# Editing a helical minibinder against a bacterial DUF2795 protein

This site on a bacterial DUF2795 domain-containing protein poses a mixed chemical problem. Acidic side chains lie among aromatic rings, a methionine and basic residues, so a binder must cover nonpolar surface without stranding charges away from water.

Target sequence: MHGGKTTEKTPAGAEVASVLHPAGAPADTVGIQRLLGAIEYPVDRDALVMKALSGGAARGLVDVLRRLPDRWYTSPADVNRAIGDIE

Starting binder, 94 residues: SILERIVDIYQNFVRRLYRIAESLGLMSSEEAQEKLRRTRKSFRESYDETKEEIEELGEENPEEAEEYLKVLKEVEKLAEKRAKAVLEEIKKAQ

The two are predicted to dock like this:
């Protein structure tokens, strides 16, 4: 799964690998909260995405983070609020 | 690991940029640009140091080193984008 950590900037063949089902379900609050607790704030959206990819986060979580507004995030609560707002 | 270090370099850089942007009402444009310059220099030093480590790894593990260099290059692009945005904010705050 980590070998498929490519972004949309990669050749089409690598993107096919990125559609594999993630090993960890994107549930959820456990996976998200572990990621958010490992971050030193403040950060931008790109830092969130990179931290998730480097930690092997499920594709669903990475996709959610990529949809966040491109702004500064100051705390886990700030990120959680932003995630809730894009529903 | 080298990957974690690459990500940490970007995270630390972005955190420093935020502090400059947050403080624009408290310092002159000249002070803000100097802090930005120092922050960019520190990033460049970390970038160069990490690149050298990856190249040494490449003597024995070229495929792994190539992967790390791609990530480091993406981090450099993102860092430049962010630094340019902060510089524009500094000029506007004047």
């Amino acid at each position: 799964m980590h070998g498929g950590k490519t972004t949309e900037k990669t050749p089409a063949g690598a993107e096919v690998a990125s559609v594999l089902h993630p090993a960890g379900a994107p549930a959820d609050t456990v996976g998200i909260q572990r990621l958010l607790g490992a971050i030193e704030y403040p950060v931008d959206r790109d830092a969130l995405v990179m931290k998730a990819l480097s930690g092997g986060a499920a594709r669903g979580l990475v996709d959610v983070l990529r949809r966040l507004p491109d702004r500064w995030y100051t705390s886990p609560a700030d990120v959680n609020r932003a995630i809730g707002d894009i529903e | 690991s080298i990957l974690e270090r690459i990500v940490d370099i970007y995270q630390n850089f972005v955190r420093r940029l935020y502090r400059i942007a947050e403080s624009l009402g408290l310092m002159s444009s000249e002070e803000a640009q100097e802090k930005l310059r120092r922050t960019r220099k520190s990033f460049r030093e970390s970038y160069d140091e990490t690149k050298e480590e990856i190249e040494e790894l490449g003597e024995e593990n070229p495929e792994e080193a190539e992967e790390y260099l791609k990530v480091l290059k993406e981090v450099e692009k993102l860092a430049e984008k962010r630094a340019k945005a902060v510089l524009e904010e500094i000029k506007k705050a004047q």

Every structure and binding outcome described here comes from computation, and none from experiment. Each variant is made from the running best and compared with it, beginning with the starting design.

## Y to H at position 10 and Q to E at position 11

This variant is far less likely to bind, by the model. On the binder's first helix, Y10 originally hydrogen-bonds to target D44 and lies against D46, A47 and M50, while binder Q11 meets target V43. The variant has no reliable placement. A smaller ring and added negative charge near an acidic surface could both contribute.

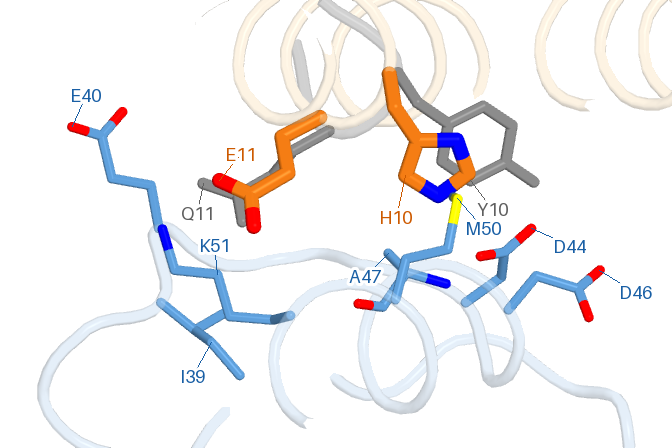
Y to H at position 10 and Q to E at position 11 are overlaid on the earlier pose, with old side chains gray, new ones orange and target residues, including E40, D44 and M50, blue. Dashes in these pictures mark polar contacts in a single prediction; the text counts only contacts that most of the models share.

## Y to F at position 10

The calculation disfavors this edit. Phenylalanine keeps the ring but lacks the hydroxyl that bonds to target D44, and the binder's placement becomes uncertain. This suggests that the hydroxyl matters in its own right.

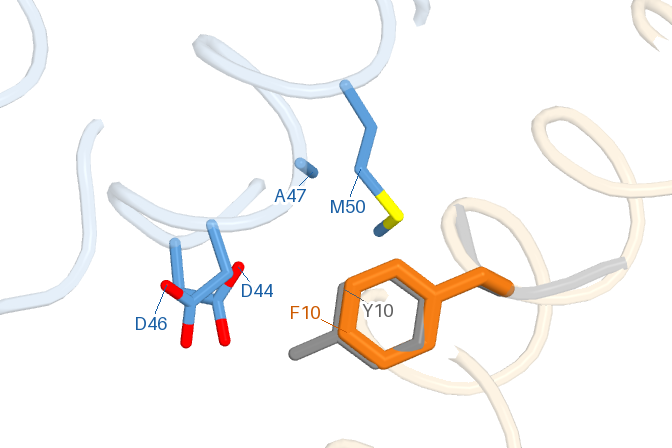
Y to F at position 10 is overlaid on the earlier pose beside target D44, D46, A47 and M50.

## K to R at position 81

Predicted binding is about the same, so the running best keeps K81. This third-helix lysine only grazes target D46 and D70, whereas arginine forms a salt bridge with D46. The cost of shedding water may offset the new attraction.

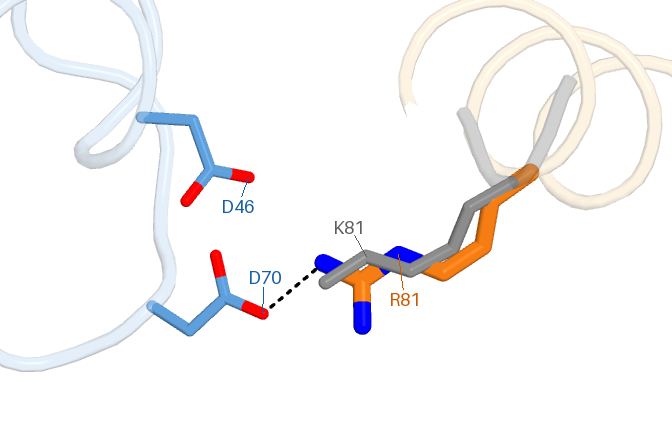
K to R at position 81 is shown with target D46 and D70.

## Y to W at position 10 and V to W at position 75

The pair is predicted to bind much more weakly. Binder Y10 and V75 both rest against target M50, and with tryptophans there the model finds no dependable arrangement. Crowding is plausible, as is loss of the tyrosine's bond to target D44.

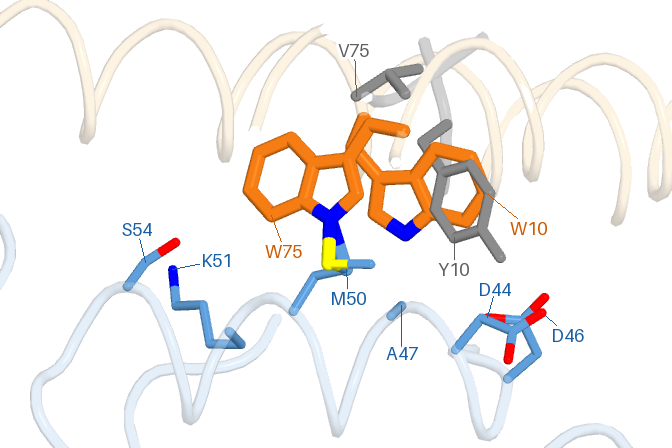
Y to W at position 10 and V to W at position 75 appear with target D44, M50 and S54.

## R to L at position 15 and E to R at position 67

These edits are strongly disfavored by the calculation. Binder R15 forms a salt bridge with target E40 and lies along Y41 and P42, while binder E67 has no consistent target partner. The variant cannot be placed with confidence. Losing the salt bridge is the likelier cause, though neither edit is tested alone.

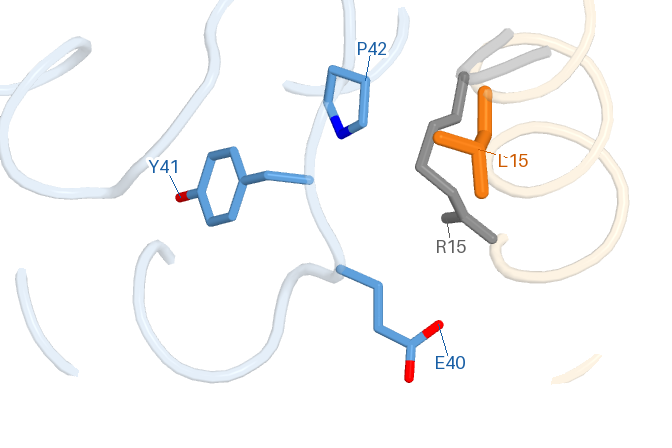
R to L at position 15 is shown with target E40, Y41 and P42.

## V to S at position 14 and R to T at position 40

This variant is predicted to bind more tightly and becomes the running best, carrying both edits forward. Binder V14 simply leans on target W72, whereas S14 hydrogen-bonds to target D44 and W72, with a backbone hydrogen bond to W72 as well. Binder Q11 also gains contact with target A47.

Binder position 40, on the second helix, makes no lasting target contact before or after. A small hydroxyl satisfying nearby polar groups is an appealing explanation, but the credit belongs to the pair.

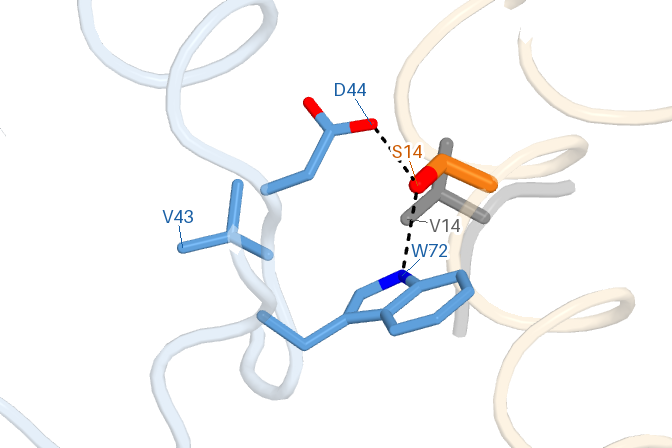
V to S at position 14 is shown with target V43, D44 and W72.

## Q to R at position 11

By the model, this variant is less likely to bind. In the running best, Q11 hydrogen-bonds to the backbone of target E40 and touches V43 and A47. Arginine gains a salt bridge with E40 but gives up the backbone bond and the A47 contact, and binder D8 loses its bridge to target K51. The new charge pair apparently fails to repay those losses.

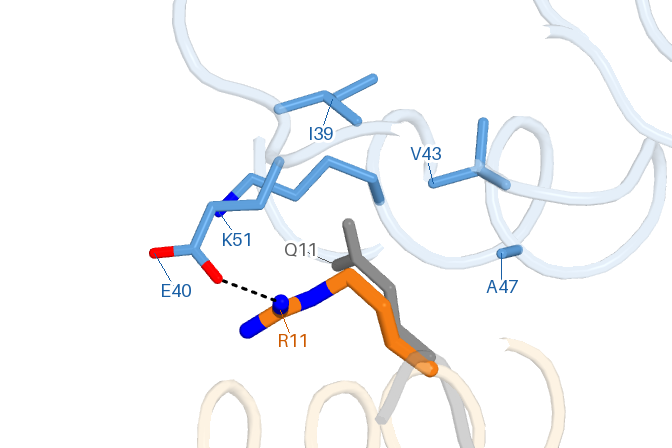
Q to R at position 11 appears with target E40, V43, A47 and K51.

## Y to V at position 18

Much weaker binding is predicted. Binder Y18 covers target P42 and W72, and with valine no trustworthy pose emerges. A short, branched side chain probably cannot replace the broad face that tyrosine offers these rings.

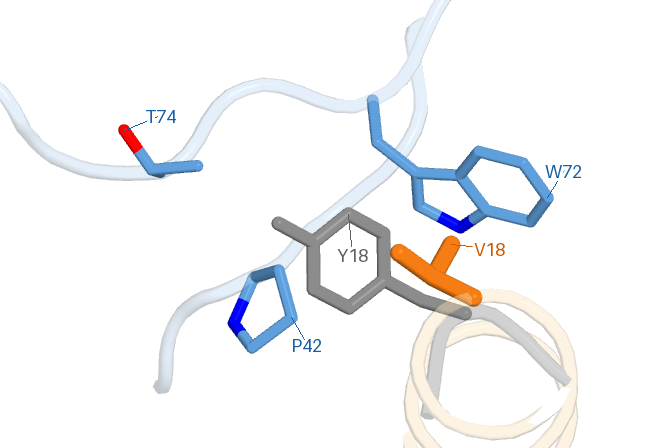
Y to V at position 18 is overlaid on the earlier pose near target P42, W72 and T74.

## K to P at position 81

Proline is disfavored by the calculation. In the current running best, K81 forms salt bridges with target D46 and D70, despite the like charge of target R45 nearby. Proline keeps no stable target contact, and binder Q11 loses touch with target A47. Besides removing the charge, proline may distort the helix.

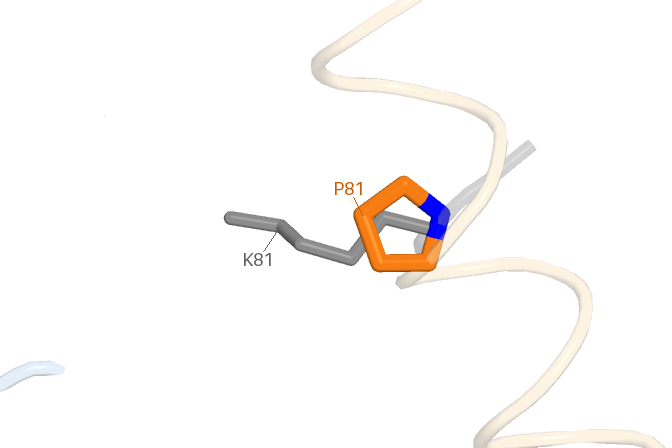
K to P at position 81 is shown with the old binder overlaid on the new pose.

## S to I at position 46

This variant is more likely to bind, by the model, and becomes the running best. Neither residue at this second-helix position consistently touches the target, and binder Q11 loses contact with target V43. The contacts do not explain the gain.

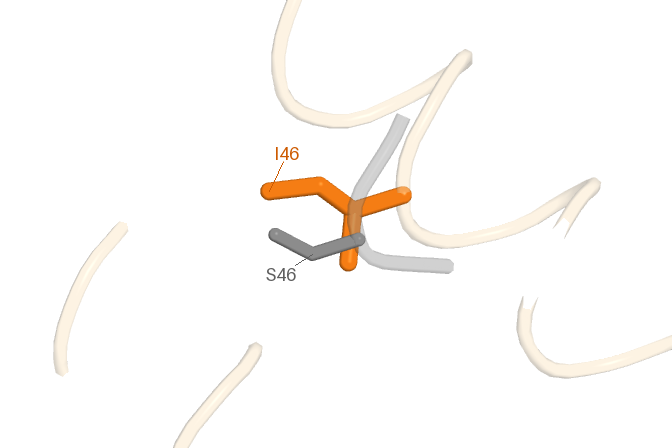
S to I at binder position 46 is shown, with no target residue close enough to draw.

## L to R at position 17 and K to E at position 81

The calculation strongly disfavors this pair. Binder L17 only brushes target W72, while binder K81 pairs with target D46 and D70. The variant has no convincing bound arrangement. Glutamate would plausibly repel those aspartates, although the new arginine may share responsibility.

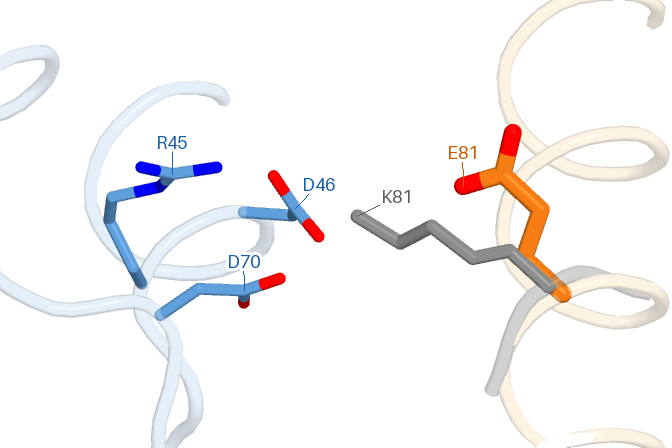
K to E at position 81 is overlaid on the earlier pose near target R45, D46 and D70.

## S to D at position 14

Aspartate makes the design far less likely to bind, by the model. Binder S14 hydrogen-bonds to target D44 and W72, and replacing it leaves the pose unresolved. The likely problem is that a hydrogen-bond donor gives way to a larger, negative group beside D44.

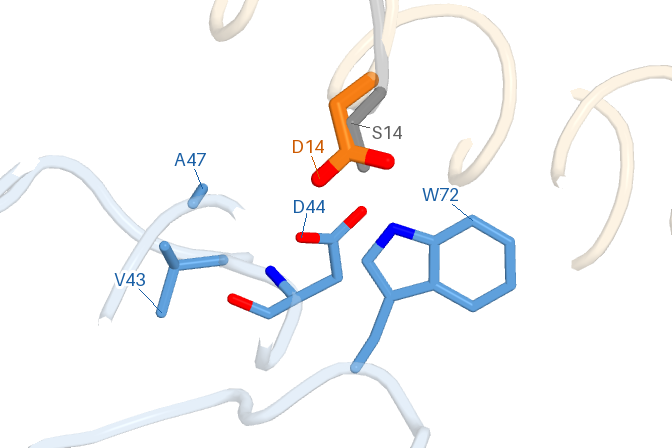
S to D at position 14 is overlaid on the earlier pose near target V43, D44 and W72.

## L to I at position 17

This variant is predicted to bind more weakly. Isoleucine settles against target W72, which leucine only skims, so the contacts leave the decline unexplained. Closer contact alone does not guarantee a better prediction.

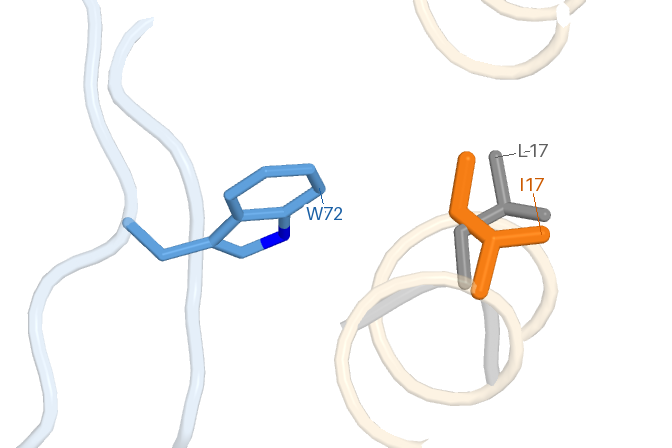
L to I at position 17 appears beside target W72, with the old binder overlaid on the new pose.

## L to N at position 78

The calculation favors this edit, and it joins the running best. Binder L78 lies against target D46 and M50, while asparagine keeps only the D46 contact. A polar amide may be a better neighbor for that carboxylate, although no new hydrogen bond appears.

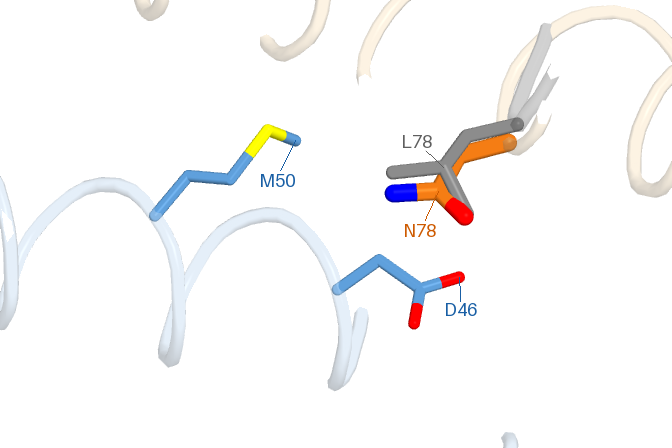
L to N at position 78 is shown with target D46 and M50.

## L to G at position 17 and V to A at position 75

Predicted binding is much weaker. Binder position 17 still grazes target W72, and position 75 still meets target M50. Elsewhere, binder D8 and R82 lose their salt bridges to target K51 and D46 respectively, and binder Q11 leaves target A47. Glycine may loosen the helix, and alanine may give thinner support, but their effects cannot be separated.

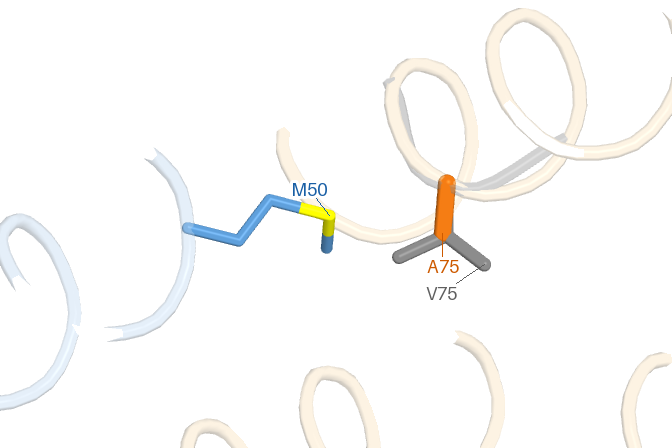
V to A at position 75 appears beside target M50, with the old binder overlaid on the new pose.

## L to Y at position 3 and V to F at position 7

By the model, this pair is much less likely to bind. Binder L3 rests on target S54, which tyrosine scarcely contacts. Phenylalanine keeps valine's contacts with target M50 and K51 and adds A47. Binder Q11 trades its A47 contact for a hydrogen bond to the backbone of target P42, and binder D8 loses its bridge to K51. The bulkier rings may shift how the first helix sits.

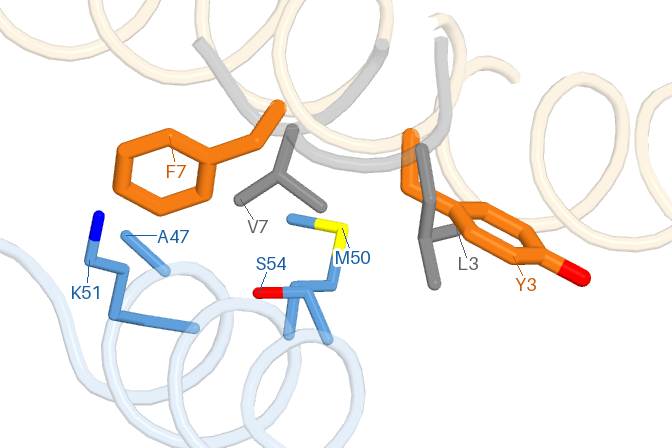
L to Y at position 3 and V to F at position 7 appear with target A47, M50, K51 and S54.

## V to E at position 7 and N to E at position 12

This variant is heavily disfavored by the calculation. Binder V7 nestles against target M50 and K51, while binder N12 has no regular target partner. The edited binder cannot be positioned reliably. Burying a charge against methionine could be costly, as could bringing more negative charge toward an acidic site.

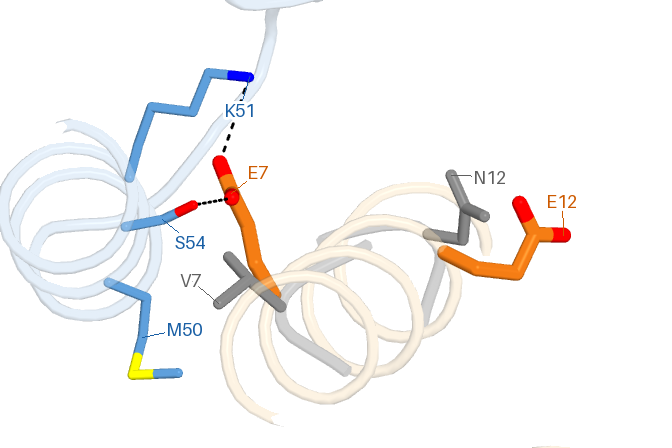
V to E at position 7 and N to E at position 12 appear with target M50, K51 and S54.

## The resulting design

The overall best carries V to S at position 14, R to T at position 40, S to I at position 46 and L to N at position 78. It is predicted to bind far more tightly than the starting design, and its interface is modelled with confidence.

Final sequence: SILERIVDIYQNFSRRLYRIAESLGLMSSEEAQEKLRRTTKSFREIYDETKEEIEELGEENPEEAEEYLKVLKEVEKNAEKRAKAVLEEIKKAQ

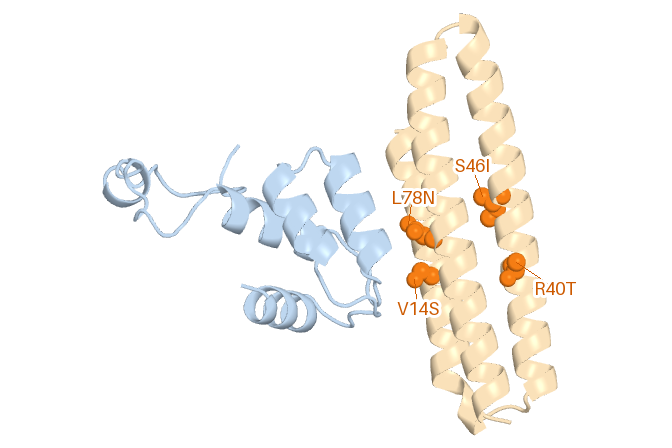
The whole final complex shows the target in pale blue, the binder in pale orange and side chains that differ from the start as orange spheres.

## What this target wants from a binder

The predictions favor an interface carried by the first and third helices, with hydrogen-bond donors and positive charges facing the target's acids. Binder Y10 and S14 offer hydroxyls to target D44, binder K81 and R82 pair with target D46 and D70, and R82 also reaches D44. Binder N78 places an amide beside target D46. At target E40, binder R15 engages the charge and binder Q11 the backbone.

Around these, the favored design keeps aromatic Y18 against target P42 and W72, compact nonpolar V7 and V75 against target M50, L3 against target S54, and acidic D8 opposite target K51.

The calculations argue against removing the hydroxyl at binder position 10, shrinking the ring at 18 to valine, or introducing arginine at 11, aspartate at 14, isoleucine at 17 or proline at 81. With less certainty, since the edits come in pairs, they also discourage acids at 7, 11 and 81, losing the charge at 15, glycine at 17, and bulky rings at 3, 7 and 75.